# Side-chain changes in a minibinder against DinB

A tryptophan sat at the heart of the binding site on the damage-inducible protein DinB from Pseudomonadota, on a helix just beyond a run of three prolines. An 87-residue minibinder was modelled against this surface.

Target sequence: MSADAEHLRRLMHYSAWANNVLYAALSGVDESVLARPRPGRPAGAIGVLGHIYVVGMIWKAHLTRQAHGLRTRSLEAPPPLSTLQAWQADLDQWYLQFASNLPADWRSTSIGFHFVDGGTGSMTAEEMLLHVANHGTYHRGYVADMLYEAGLKPPTMDLPVFIREAAPR

Starting binder sequence: QGFNYAGINYEEMSPELKEALKLVANFYAAYIQSLNAKNNNNPVDVEKVVTLESVLEFAKKKGIEVDEETLKEAIEIFKIYDKHPPR

Structure prediction before any mutation:
Amino acid sequence: MSADAEHLRRLMHYSAWANNVLYAALSGVDESVLARPRPGRPAGAIGVLGHIYVVGMIWKAHLTRQAHGLRTRSLEAPPPLSTLQAWQADLDQWYLQFASNLPADWRSTSIGFHFVDGGTGSMTAEEMLLHVANHGTYHRGYVADMLYEAGLKPPTMDLPVFIREAAPR
Amino acid sequence: QGFNYAGINYEEMSPELKEALKLVANFYAAYIQSLNAKNNNNPVDVEKVVTLESVLEFAKKKGIEVDEETLKEAIEIFKIYDKHPPR
Repeated sequence: MSADAEHLRRLMHYSAWANNVLYAALSGVDESVLARPRPGRPAGAIGVLGHIYVVGMIWKAHLTRQAHGLRTRSLEAPPPLSTLQAWQADLDQWYLQFASNLPADWRSTSIGFHFVDGGTGSMTAEEMLLHVANHGTYHRGYVADMLYEAGLKPPTMDLPVFIREAAPR
Repeated sequence: QGFNYAGINYEEMSPELKEALKLVANFYAAYIQSLNAKNNNNPVDVEKVVTLESVLEFAKKKGIEVDEETLKEAIEIFKIYDKHPPR
């Protein structure tokens, strides 16, 4: 496995770790606080977490060249937090397995796909994994901001913290 | 209205069943985290991992009391939703 493939595995592990840290911190928060509507985010923090999950499921489908059947990038009826946590953990584990068993052409072959809005795209497996990790990090920031608004302190989810304290050797 | 677990309306579940389902979900997430921490990327078989015995042991470590019959029901519901991702 090349050094670049190792970076992808680490990035997927980071994403799993960050999701786990965030969900653990949210488990003690009243679900009414987590569901509080925000401009552009009518299902609040739960909605953003659902969006992270659905986008991860969409890109899993693209990576495996399978139909996903999703019409939006949001859950229609968000589940209870603990259920979404379990679904996300399962999906994160799948990404770790995929990144540990990359196809030989992970960097060289583009995979065609349709966006949910009907447009088309073409990306390598490497680019898709980078997108999933980047997207998750971007949206976890919104959840952290919603915690601050509620007078709560979000957990530290910085990459250096992961590397120092959680990354496997 | 509300979230449905394979035709079972979550809003209509007893508080005990809701808490049992939360316990099962929390156990599963903790199990997956433990594999990730060990860099164990082997496929997970929910049927083998999520058992009455394993969730009861987890509950005991957390100091959580749960009715066994309620937990059996929650485990079956959880396994159904693990196999049927939402649309």

Every structure and outcome here was computed, and none was measured in an experiment.

At the start, the binder's first helix lay along the target helix that carries S82, Q85, A86, the tryptophan W87, D90 and Q93. Binder F3 and Y10 met the target's proline loop, P78 to P80, while binder P86 rested against target Y53, L75 and W87. Each candidate was built on the working design, the best so far, and compared with it.

## A29H

A29H ranked far worse than the starting design. Binder A29, on the first helix, had rested against target Q85, and with histidine there the binder could not be placed reliably. The imidazole ring probably needed more room than the two helices left between them. Alanine stayed.

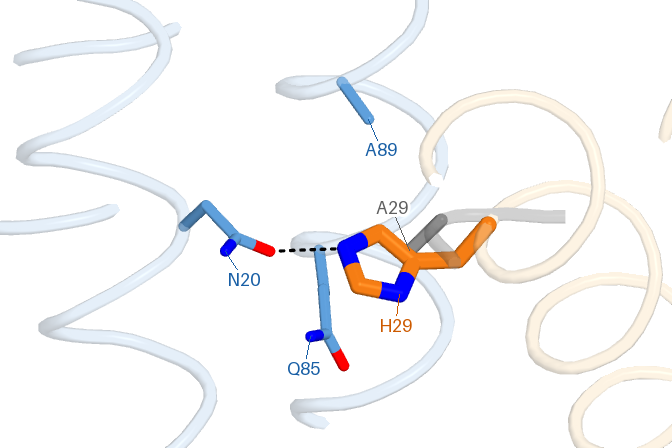
Binder A29H beside target N20, Q85 and A89, with the old side chain gray, the new one orange and target residues blue. Here and below, any dashes link polar atoms that lie close in one sampled model; the text follows the consensus of the predictions, so the two can differ.

## A25H

Predicted affinity was far lower with A25H. Binder A25 sat one turn before A29, against target S82, and this candidate also lacked a dependable bound arrangement. A methyl group allows helices to approach closely, so crowding was again the likely cause. The change was dropped.

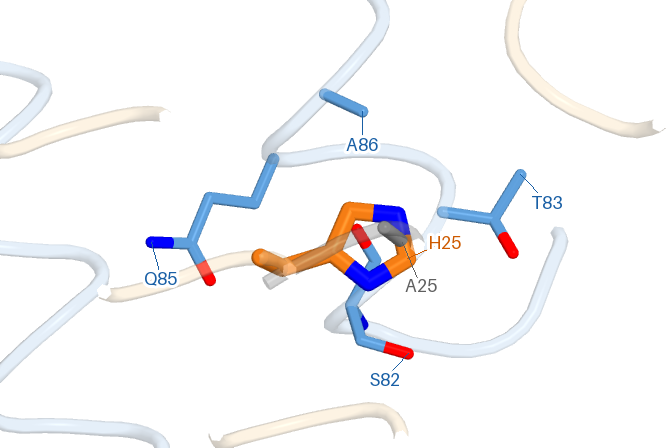
Binder A25H with target S82, T83, Q85 and A86.

## F3L

F3L was predicted to diminish binding. In the binder's N-terminal loop, F3 had spanned target A77, P79, P80 and W87. Leucine held the loop contacts and added P78, but no longer reached W87. Aromatic faces stack well on proline rings, which may explain why an aliphatic replacement fell short. Phenylalanine was retained.

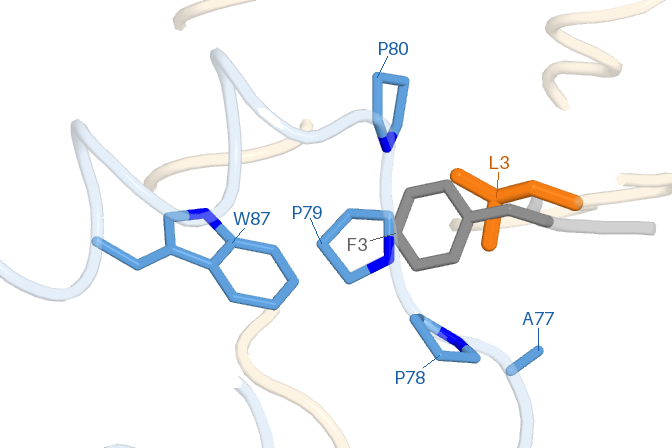
Binder F3L near target A77, P78, P79, P80 and W87.

## N41Y

N41Y was predicted to boost binding. Binder N41, in the loop after the first helix, had touched target L96 and Q97 and hydrogen-bonded to S100. Tyrosine kept L96, lay against target R9 and formed hydrogen bonds to R9 and H13, while binder N36 lost its contact with L96.

A long ring ending in a hydroxyl seemed to suit this spot, covering a leucine while reaching polar groups on another target helix. N41Y entered the working design.

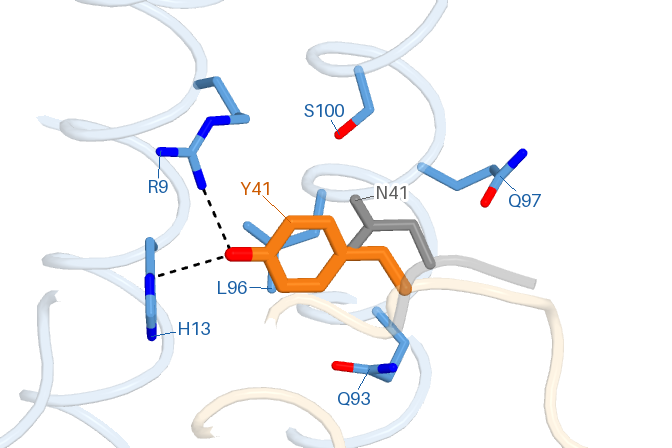
Binder N41Y among target R9, H13, Q93, L96, Q97 and S100.

## F3I

Against the new working design, F3I ranked worse. Binder F3 had contacted target P79, P80, T83 and W87, whereas isoleucine reached only P78 and P79. Binder Y5 picked up a contact with W87, but this apparently did not make up for the loss of the broad phenyl ring. The change was set aside.

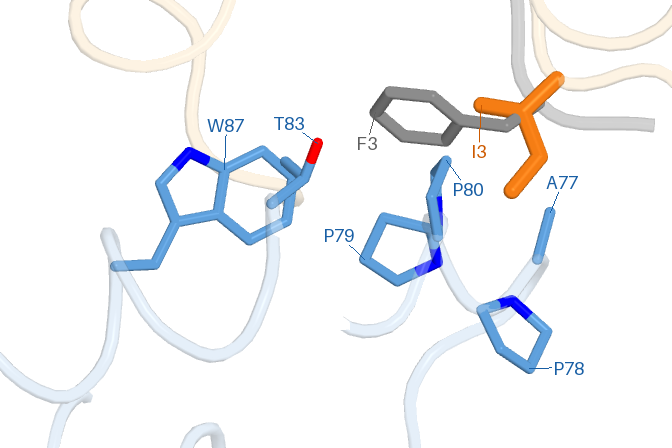
Binder F3I beside target A77 to P80, T83 and W87.

## Y10I

With Y10I, predicted affinity was far lower. Both side chains at this binder loop position touched target P80, so the contacts did not explain the drop. Isoleucine branches close to the backbone and may have fitted the loop poorly. Tyrosine stayed.

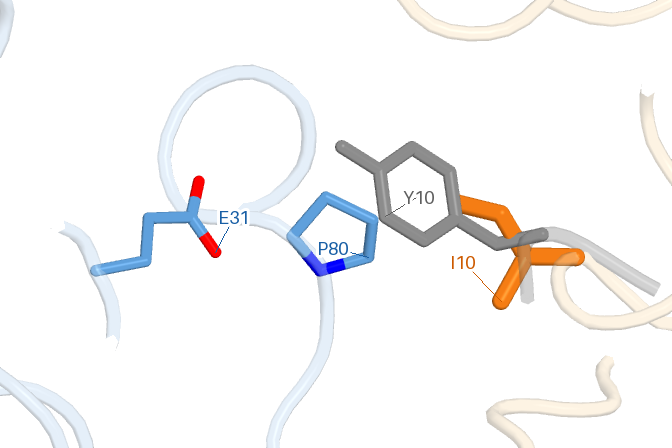
Binder Y10I with target E31 and P80.

## Y10A

Y10A ranked worse, though by less than Y10I. Alanine also kept the contact with target P80. Elsewhere, binder F3 gained target P78, binder Y41 gained target S100, and binder A29 lost target Q85. The two replacements suggested that tyrosine offered more than simple contact with P80, perhaps aromatic stacking or support for the loop. The working design was unchanged.

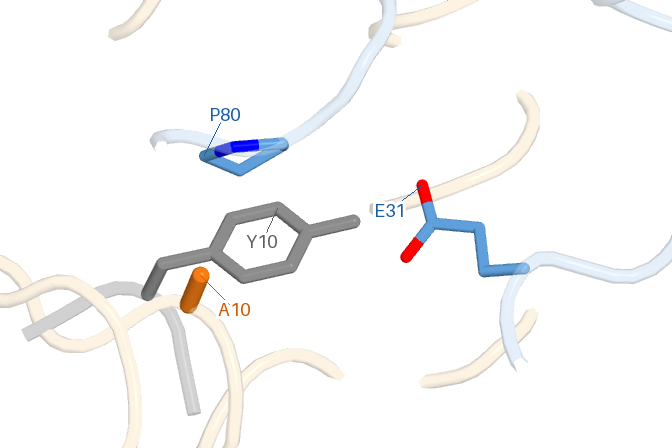
Binder Y10A with target E31 and P80.

## K22L/N26F/N36Q

Together, K22L/N26F/N36Q were predicted to diminish binding. All three lay on the binder's first helix. L22 touched target P80 where lysine had touched S82. N26 had only grazed target Q85, and F26 found no lasting partner. Q36 preserved asparagine's hydrogen bond to target Q93, added one to the backbone of A89 and leaned on L96.

Among other shifts, binder Y81 exchanged a backbone hydrogen bond to target W87 for a packing contact. An unburied phenyl ring could have been costly, but no single change could be blamed, and the set was not kept.

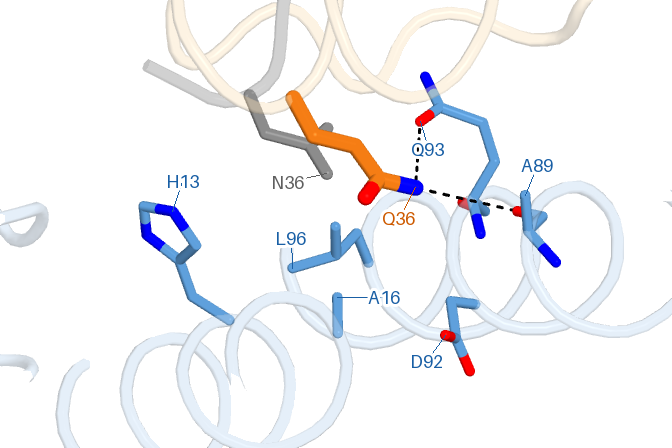
Binder N36Q among target H13, A16, A89, D92, Q93 and L96.

## N36A

Predicted affinity was lower for N36A. Binder N36 had hydrogen-bonded to target Q93, while alanine only brushed H13 and L96. New hydrogen bonds appeared from binder N26 to target Q85 and, through backbone, from binder N42 to target Q93. The drop despite these gains suggested that an amide at position 36 was useful. Asparagine was retained.

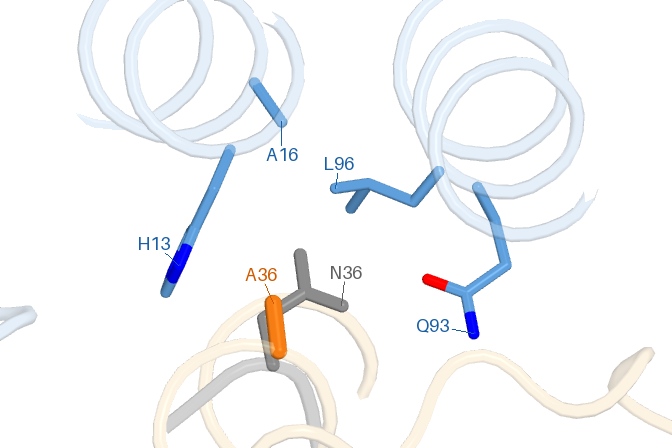
Binder N36A near target H13, A16, Q93 and L96.

## Q33K

Q33K ranked better. On the binder's first helix, Q33 had both touched and hydrogen-bonded to target N20, and lysine kept only the packing. Binder A29 gained a backbone hydrogen bond to N20, and binder N26 a hydrogen bond to target Q85. Meanwhile, binder F3 lost target W87 and A29 lost Q85.

Lysine formed no salt bridge with the target, so its own contacts did not explain the gain; the helix may have settled a little differently. Q33K joined N41Y in the working design.

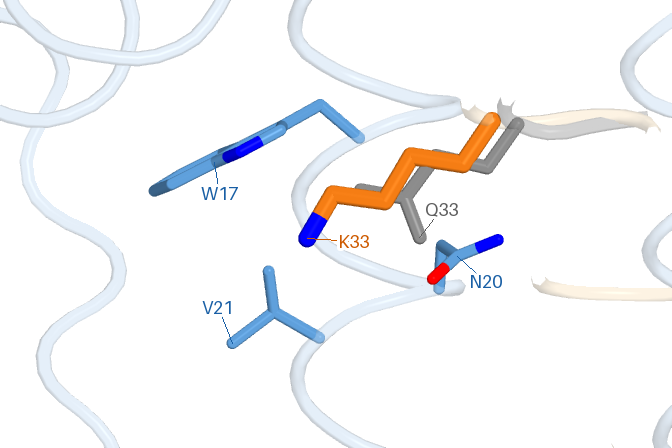
Binder Q33K beside target W17, N20 and V21.

## N36L

N36L was predicted to diminish binding sharply. Binder N36 had lain against target H13 and hydrogen-bonded to Q93, and the leucine candidate yielded no trustworthy complex. Leucine is close to asparagine in size, but its side chain cannot form hydrogen bonds. Taken with N36A, this pointed to a need for polarity here. The change was dropped.

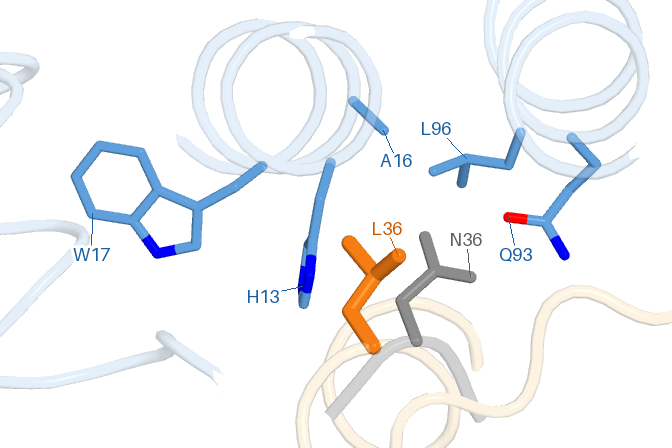
Binder N36L with target H13, A16, W17, Q93 and L96.

## K22N/A25Q/F78L

The candidate K22N/A25Q/F78L ranked far worse. Binder K22 had skimmed target S27 and S82, binder A25 had sat against S82, and F78, on the binder's third helix, had covered target A86. Afterward, the binder's placement was too uncertain to assign contacts. Crowding at position 25 would agree with A25H, although either other change could have contributed. None was carried forward.

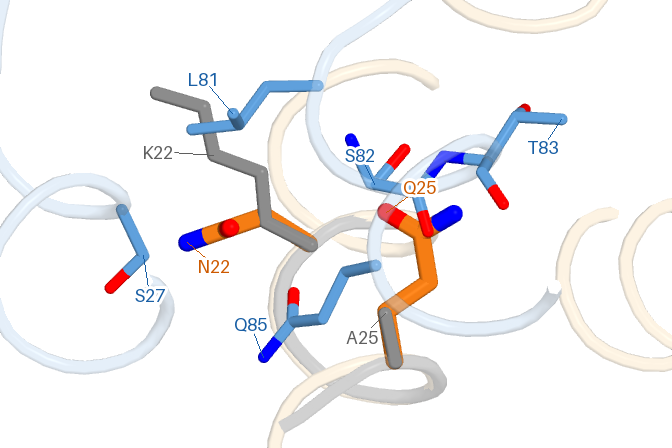
Binder A25Q and K22N, laid onto the earlier design's pose, near target S27, L81, S82, T83 and Q85.

## F3A

F3A gave lower predicted affinity. Binder F3 had rested on target P79 and P80, while alanine scarcely reached P78. Binder Y5 gained target P79, and binder N39 lost a hydrogen bond to target R9. Since F3 no longer packed against W87 in this working design, its value probably lay at least partly in covering the prolines. It was kept.

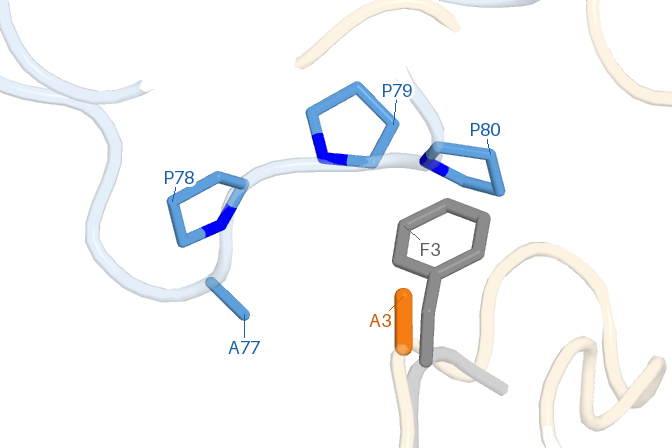
Binder F3A beside target A77, P78, P79 and P80.

## L21D

L21D ranked worse. Binder L21, on the first helix, had made only glancing contact with target S82. Aspartate hydrogen-bonded to that serine, and binder F3 gained target P78, so the contacts alone did not account for the result. The cost of desolvating a carboxylate, or of losing a good helix former, may have outweighed the new bond. Leucine stayed.

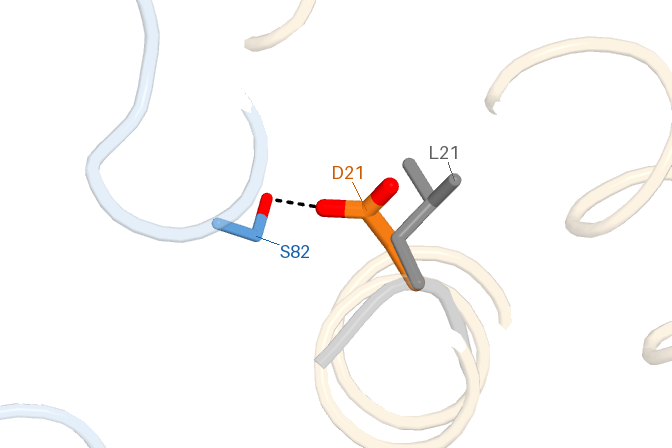
Binder L21D next to target S82.

## P85W

Predicted affinity was far lower with P85W. Binder P85, in the C-terminal loop, had touched target W87, and tryptophan extended this to Y53, L70 and L75. Binder F3 and K22 also gained contacts.

Along the first helix, however, binder N26 lost its hydrogen bond to target Q85, binder A29 its backbone bond to target N20, and binder N36 its packing against target H13. The bulky indole may have won local contact by unseating that helix. The change was not kept.

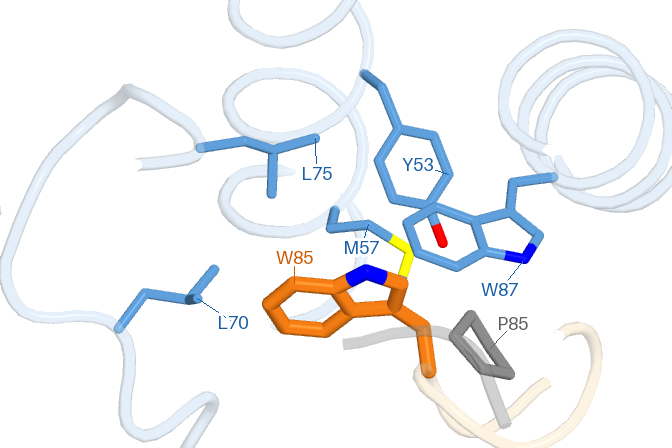
Binder P85W among target Y53, M57, L70, L75 and W87.

## A29V/N36Q/P85R

Predicted affinity was far higher with A29V/N36Q/P85R. Binder V29 nestled against target Q85 and A86, in place of alanine's backbone hydrogen bond to N20. Binder Q36 maintained the bond to target Q93 and shifted its packing from H13 to L96. Binder R85 stayed on target W87, as proline had, and added a salt bridge to D90.

Binder F3 also gained target E31, A35 and I46. Hydrogen bonds were lost from binder N26 to target Q85 and from binder N39 and Y41 to target R9.

Arginine plausibly suited a tryptophan with an acidic neighbour, and valine may have filled a gap too tight for histidine. None of the changes was tested alone, however, and N36Q had also appeared in a candidate that ranked worse. All three entered the working design as a set.

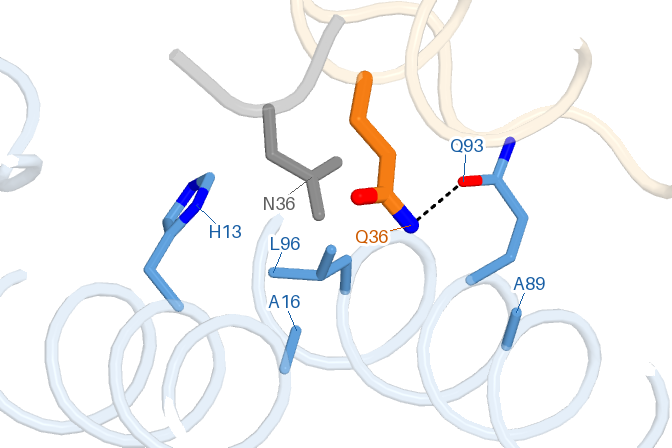
Binder N36Q with target H13, A16, A89, Q93 and L96.

## F3Y/P86M/R87Q

F3Y/P86M/R87Q was predicted to diminish binding. Binder F3 had contacted target E31, A35, I46, P78 and P80, but tyrosine met only A77. Binder P86 had lain against target Y53, L75 and W87, with a backbone hydrogen bond to Y53, whereas methionine touched only L70. Binder R87 had grazed target M57 and H68, and glutamine made no persistent contact.

Binder Y5, Y10 and I32 lost contacts too. Both ends of the chain seemed to have loosened, though the effects of the three changes could not be separated. The set was dropped.

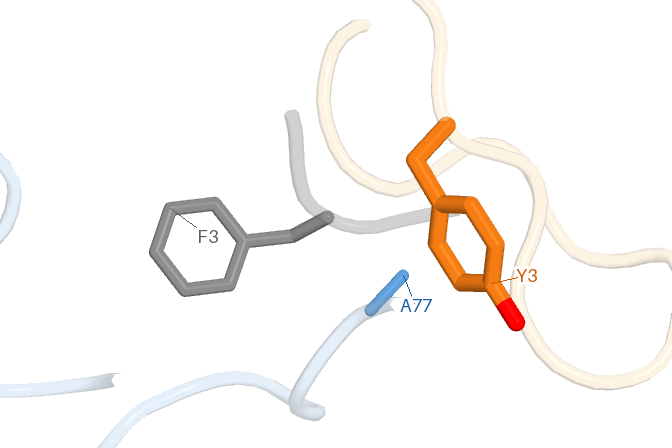
Binder F3Y near target A77, with the old binder laid onto the new pose.

## The resulting design

The best design overall carried A29V/Q33K/N36Q/N41Y/P85R. It ranked far better than the start, and its interface was predicted with confidence.

Final binder sequence: QGFNYAGINYEEMSPELKEALKLVANFYVAYIKSLQAKNNYNPVDVEKVVTLESVLEFAKKKGIEVDEETLKEAIEIFKIYDKHRPR

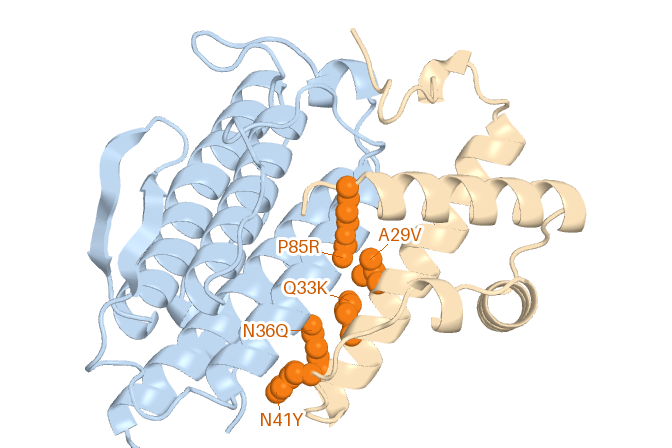
The whole final complex, with the target pale blue, the binder pale orange and side chains that differ from the start as orange spheres.

## What this target wants from a binder

The predictions favored a closely seated helix, with compact side chains facing target S82, Q85 and A86: alanine at binder position 25, and alanine or valine at 29. Farther along, they favored lysine over glutamine at 33, an amide at 36 to bond with target Q93, and tyrosine at 41 to span target H13 and L96. Binder Y28 and I32 also carried the interface around target D90, but were never varied.

At the target's proline loop, the predictions preferred the aromatic binder residues F3 and Y10. Around target W87, the best design combined binder P86 with an arginine at 85 that paired with target D90, although that arginine was assessed only alongside V29 and Q36.

The predictions disfavored histidine at binder positions 25 and 29, aliphatic replacements at 3 and 10, nonpolar side chains at 36, aspartate at 21 and tryptophan at 85. The last two added contacts and still ranked worse, so a new contact was best judged together with its effect on the rest of the binder.